Editing an antibody against a Nas2 N-terminal domain protein

The target was a Nas2 N-terminal domain-containing protein from a Chloroflexota bacterium, possibly just one domain of it. The site was a helical surface where acidic side chains and arginines mingled with nonpolar ones.

Target sequence: MAAPNPTIQKLLDEAKAQLAAAKAEKARLYPPNTDPLGAPDKYPRDYTPAQITKHNRLDAEIEMLEQRVDDLQLRLYSK

Starting antibody, heavy and light variable domains: VH: EVQLVESGGGLVQPGGSLRLSCAASGFTFSDYSMSWVRQAPGKGPEWVANINRKGNKIHYVDSVKGRFTISRDNAKNSLYLQMNSLRAEDTAVYYCARNDLSLIERDYWGQGTLVTVSS VL: DIQMTQSPSSLSASVGDRVTVTCRASEFIYGYLNWYQQKPGKAPKVLIYATSNLESGVPSRFSGSGSGTDFTLTISSLQPEDFATYYCQQQKVFPLTFGQGTKLEIK

Numbering is sequential along each chain, and antibody residues are marked heavy or light. All structures and binding outcomes here were computed, and none was measured. Each candidate was made from the baseline, the best design so far, and compared with it.

The first candidate combined heavy I104S with light V93G, and the predicted effect was neutral. Heavy I104, in the CDR-H3 loop, had rested against target I8 and R75, while light V93 in CDR-L3 had covered target A60 and E61. The smaller replacements only grazed the target, but heavy E105 gained a salt bridge with target R75 and light Y32 settled against target Q18. Those gains may have offset the lost packing. Neither edit was kept.

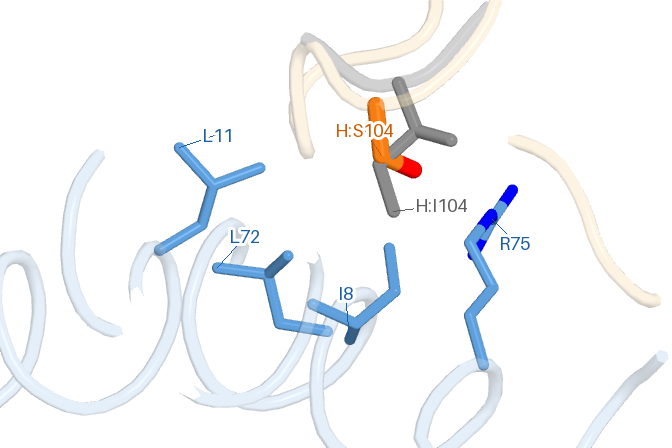
Heavy I104S, with the old side chain in gray, the new one in orange, and target I8, L11, L72 and R75 in blue. Each close-up shows one of several predicted models, with close polar atoms joined by dashes; the text goes by what most predictions agree on, which may be fewer bonds.

Heavy R53Q with light Y30F had a negative predicted effect and was set aside. In CDR-H2, heavy R53 had formed a salt bridge with target D70 and leaned on target L74. Glutamine, shorter and uncharged, traded these for a hydrogen bond to target D71. In CDR-L1, light F30 still met target Q18 as the tyrosine had, making the lost arginine the likelier cause.

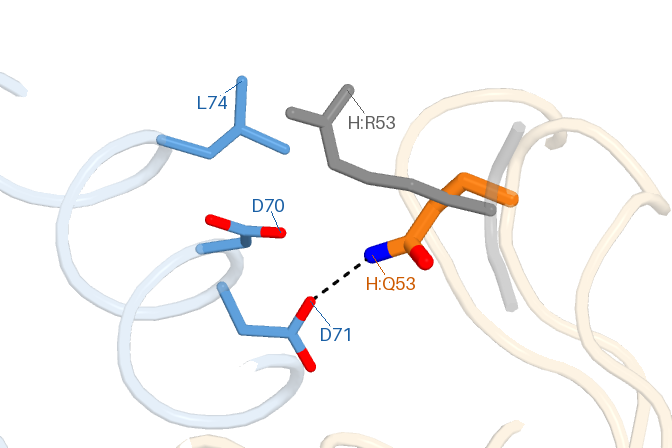
Heavy R53Q beside target D70, D71 and L74.

For heavy S102Q with light Y32H, the predicted effect was strongly negative. The CDR-H3 serine had lain against target D71 and L72, and glutamine added contact with target R68 and a hydrogen bond to D71. The CDR-L1 histidine stayed against R68 but lost the tyrosine's hydrogen bond to target Q18. Heavy D31, K57 and H59 also lost contacts, suggesting that a local gain had come at the expense of the wider fit. The baseline stood.

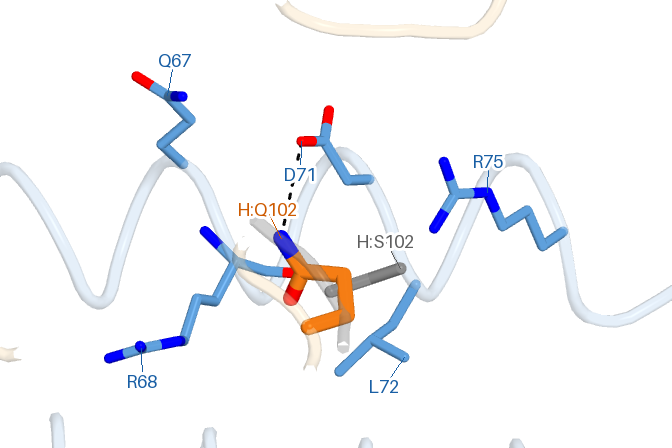
Heavy S102Q among target Q67, R68, D71, L72 and R75.

Light Y32H was next paired with light Q91Y, and the predicted effect was negative. Histidine again lacked the hydrogen bond to target Q18 and now hardly reached target R68. Light position 91, in CDR-L3, bonded to R68 through its backbone, and that bond survived the change of side chain. The contacts pointed toward the histidine, although a cost from the bulky new tyrosine could not be excluded. Both edits were dropped.

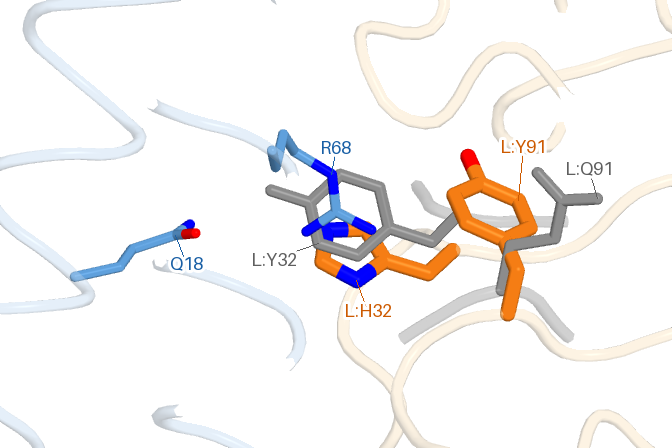
Light Y32H and light Q91Y with target Q18 and R68.

Heavy K57R with heavy S102G had a positive predicted effect. The CDR-H2 lysine had simply lain along target Q67. Arginine kept that contact and used its broad, positively charged tip to form salt bridges with target E63 and E66. Glycine gave up most of the serine's contact with target D71 and L72, yet its neighbours gained: heavy L101 made a backbone hydrogen bond to D71, heavy D100 met target R75, and heavy E105 formed a salt bridge with R75. Removing the side chain may have let the loop sit closer, though neither edit could be credited alone. This candidate became the baseline.

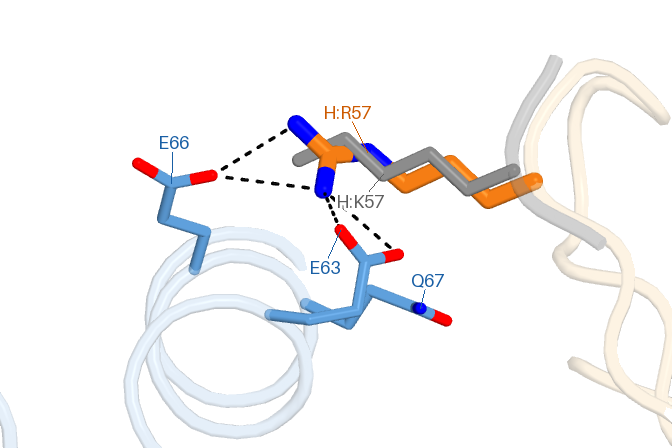
Heavy K57R with target E63, E66 and Q67.

The predicted effect of heavy G102V with light V93S was strongly negative, and the baseline held. Valine pressed against target R68 and L72, which glycine had only skimmed, while light S93 kept contact with target A60 but lost E61. Heavy R57 gained a salt bridge with target D70, but heavy R53 lost its own, and heavy D31 and Y32 lost contacts with target R75. The branched valine may have pushed the heavy chain out of position.

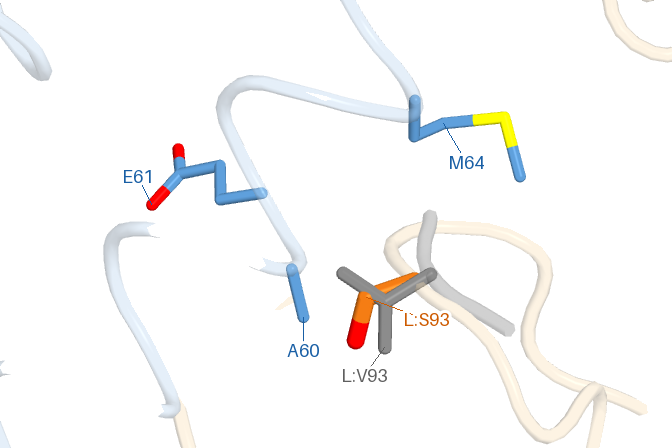
Light V93S near target A60, E61 and M64.

Combining light T51A with light V93S gave a neutral predicted effect. Light position 51, in CDR-L2, had no lasting target contact before or after. This time the serine preserved the valine's contacts with both target A60 and E61, and light F94 and L96 gained packing nearby. Neither edit was kept, but the tolerance of serine here implicated heavy G102V in the preceding result.

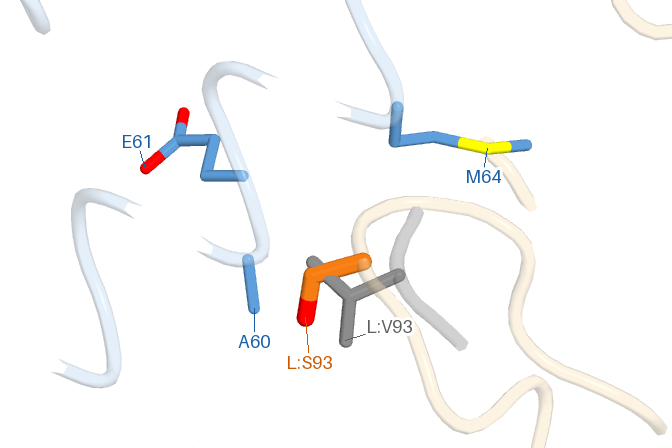
Light V93S alongside target A60, E61 and M64.

Heavy N50H with light Y32F was neutral in predicted effect and was not carried forward. At heavy position 50 in CDR-H2, asparagine and histidine alike only brushed target Q67. Light F32, lacking the tyrosine's hydroxyl, lost the hydrogen bond and packing with target Q18 but stayed against target R68. Set beside the histidine candidates, this suggested that a six-membered aromatic ring against the arginine mattered more than the hydrogen bond.

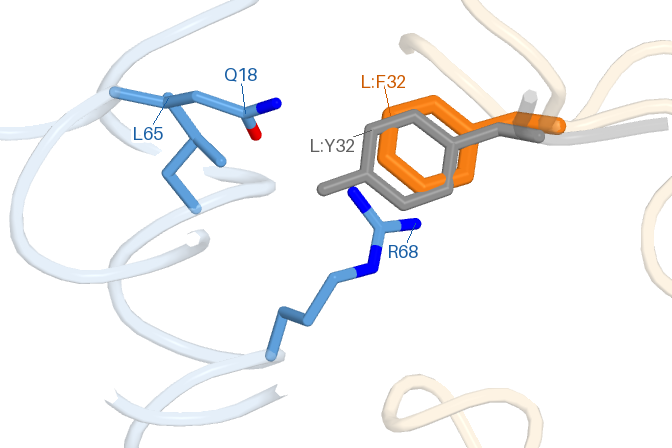
Light Y32F with target Q18, L65 and R68.

With heavy S33Y and heavy G102A, the predicted effect was negative. The CDR-H1 serine had scarcely reached target D71, whereas tyrosine lay against target Q67. Alanine made firmer contact than glycine with target D71 and L72. However, heavy R57 lost its packing against target E63 and Q67, and heavy D31 lost its backbone hydrogen bond to target R75. Either enlargement could have crowded the interface, and both were discarded.

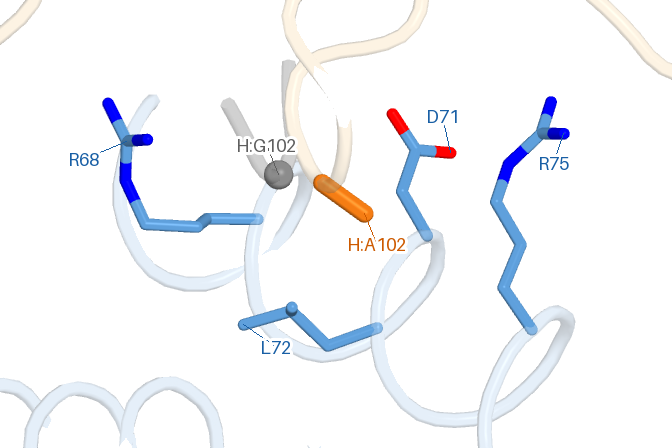
Heavy G102A facing target R68, D71, L72 and R75.

Heavy S33L with heavy R53A produced a strongly negative predicted effect. Leucine turned the serine's faint contact with target D71 into nothing stable, and alanine gave up the arginine's salt bridge with target D70 and its contact with L74. Heavy D31, R57 and D100 lost packing too. As with heavy R53Q, removing this positive charge appeared costly, although the leucine may have contributed. The baseline was unchanged.

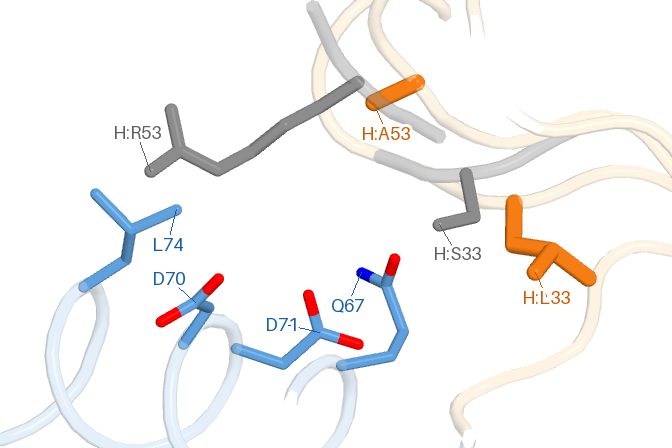
Heavy R53A and heavy S33L with target Q67, D70, D71 and L74.

For heavy N56D with heavy I104A, the predicted effect was positive. Heavy position 56 in CDR-H2 made no sustained target contact as either residue. Alanine kept the isoleucine's nonpolar contact with target I8 while letting go of target R75. The contacts did not explain the gain, and smaller size alone was an incomplete answer, since the candidate containing heavy I104S had been neutral. Both edits entered the baseline.

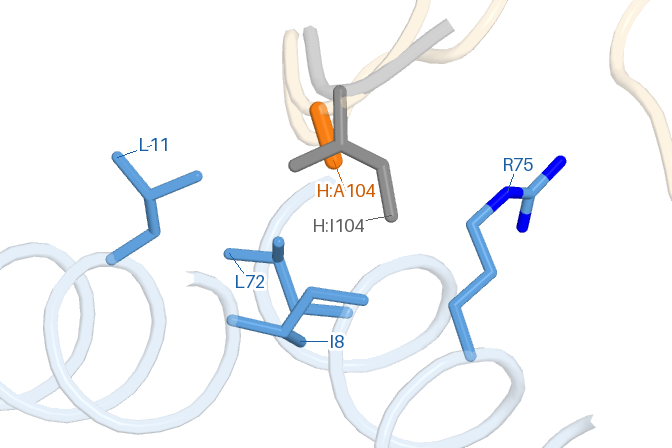
Heavy I104A near target I8, L11, L72 and R75.

Heavy G102V and light V93S were then applied to this baseline, with a strongly negative predicted effect. Valine replaced glycine's glancing contacts with packing against target D71, L72 and R75, and serine lost the contact with target E61. Heavy L101 lost its backbone hydrogen bond to D71, and light K92 ended up near the like charge of target R57. Bulk at heavy position 102 again seemed to disturb the fit, and neither edit was retained.

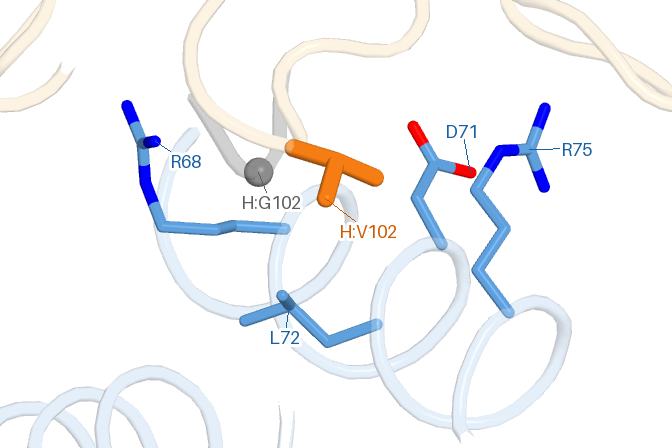
Heavy G102V facing target R68, D71, L72 and R75.

A candidate carrying heavy Y32R and light Y30L had a negative predicted effect. Heavy Y32 in CDR-H1 had rested on target R75. Arginine stayed there but brought positive charges together, and heavy D31 and D100 lost contacts with R75. Light L30 also fell nearly out of reach of target Q18, which the tyrosine had covered. Repulsion, the lost ring contact or both could have been responsible. The baseline stood.

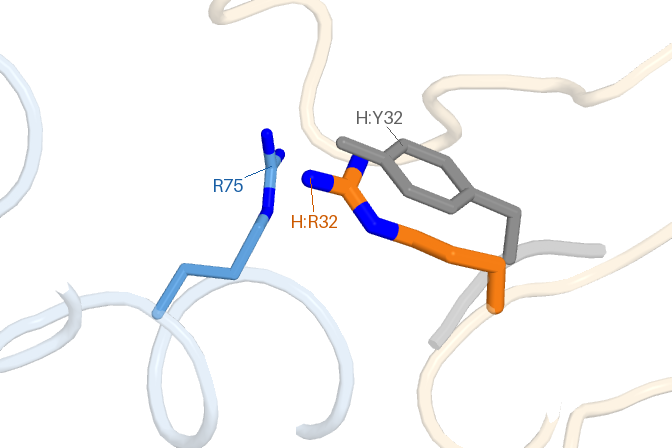
Heavy Y32R beside target R75.

The predicted effect of light S52D with light L96F was neutral. Light position 52 in CDR-L2 had no persistent target contact either way. In CDR-L3, phenylalanine lay against target M64, which leucine had only grazed. Aromatic rings generally suit methionine, but heavy L101 and light F94 already met this one, so perhaps little remained to gain. The edits were not kept.

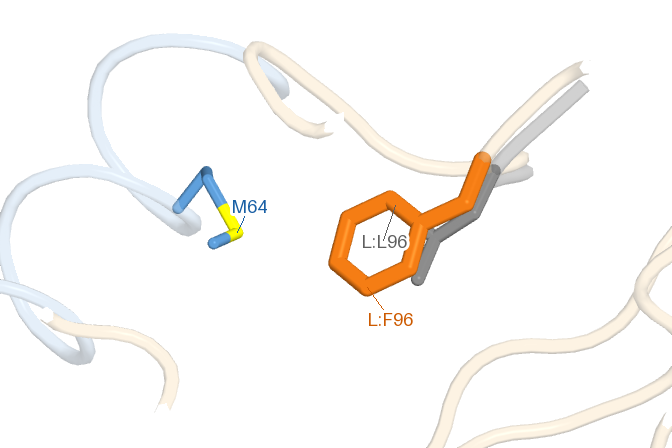
Light L96F beside target M64.

Heavy S33Y and heavy G102A, made on the current baseline, had a strongly negative predicted effect. Both replaced faint contacts with firmer ones. Tyrosine met target Q67 and hydrogen-bonded to D70, while alanine lay against target D71, L72 and R75 and bonded to D71 through its backbone. Meanwhile, salt bridges broke between heavy R53 and target D71 and between heavy R57 and target E66. The new contacts apparently could not repay those losses, and the candidate was dropped.

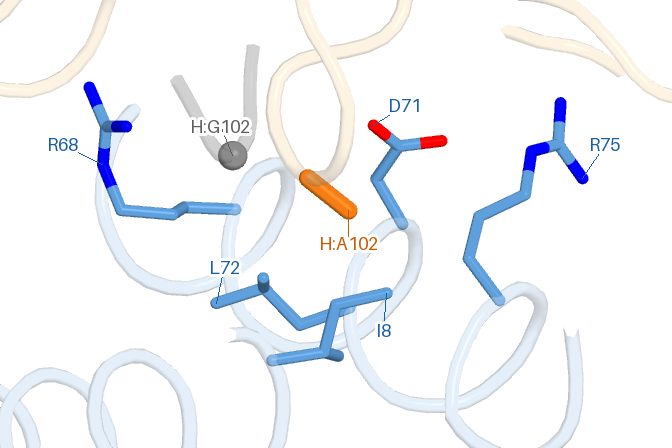
Heavy G102A among target I8, R68, D71, L72 and R75.

Heavy R57H with heavy H59R gave a neutral predicted effect, leaving the baseline in place. This exchanged the side chains at two CDR-H2 positions. Heavy H57 lost the salt bridges with target E63 and E66 but stayed against E63 and Q67 and hydrogen-bonded to E63. Heavy R59 turned the former histidine's hydrogen bond with E63 into a salt bridge. The acidic patch seemed to accept a positive charge from either position.

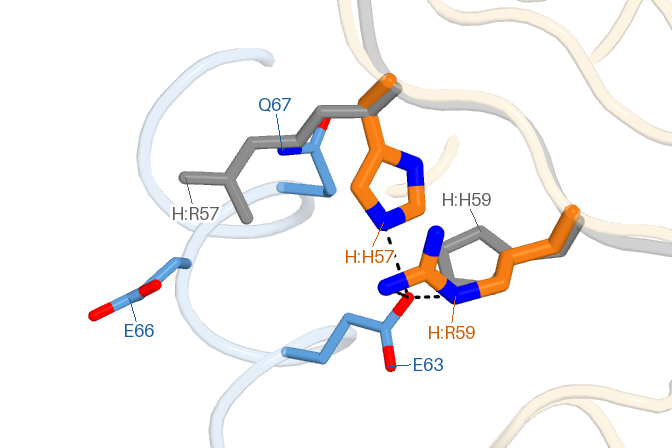
Heavy R57H and heavy H59R with target E63, E66 and Q67.

The best design carried heavy N56D, K57R, S102G and I104A, with the light chain unchanged. It was predicted to bind better than the start, with moderate confidence in the modelled interface.

Final sequence: VH: EVQLVESGGGLVQPGGSLRLSCAASGFTFSDYSMSWVRQAPGKGPEWVANINRKGDRIHYVDSVKGRFTISRDNAKNSLYLQMNSLRAEDTAVYYCARNDLGLAERDYWGQGTLVTVSS VL: DIQMTQSPSSLSASVGDRVTVTCRASEFIYGYLNWYQQKPGKAPKVLIYATSNLESGVPSRFSGSGSGTDFTLTISSLQPEDFATYYCQQQKVFPLTFGQGTKLEIK

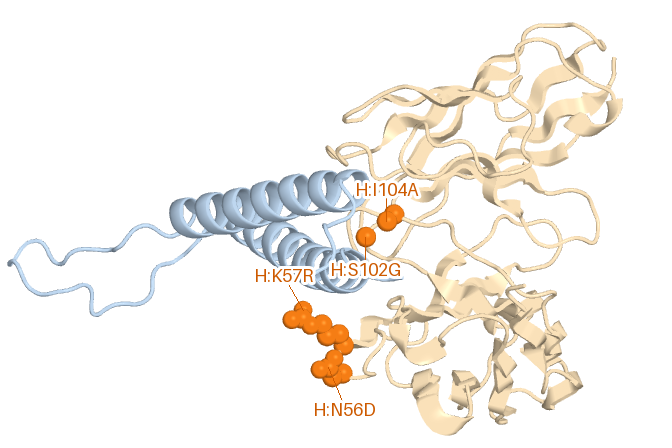
The final complex, with the target in pale blue, the antibody in pale orange and the side chains that differ from the start as orange spheres.

Against this target, the predictions favored positive charge in CDR-H2: arginine at heavy position 53 for target D70 and D71, and another at heavy 57, or alternatively 59, for the patch around target E63. They also favored a compact CDR-H3, with heavy L101 against target M64 and Q67, its backbone bonded to R68 and D71, glycine at heavy 102, and alanine at heavy 104 near target I8. Target R75 was met by acidic heavy D100 and E105 and the ring of heavy Y32. On the light chain, the favored arrangement placed tyrosine or phenylalanine at position 32 against target R68, light F94 against target M64, and light E27 and K92 opposite target R57 and E61, respectively.

The predictions disfavored candidates that enlarged heavy positions 102 or 33, removed heavy R53, put histidine at light 32 or set a positive charge against target R75. Because the edits came in pairs, these preferences remained inferences. Overall, the predictions favored preserving the salt bridges and backbone hydrogen bonds across the site over adding contact at any one residue.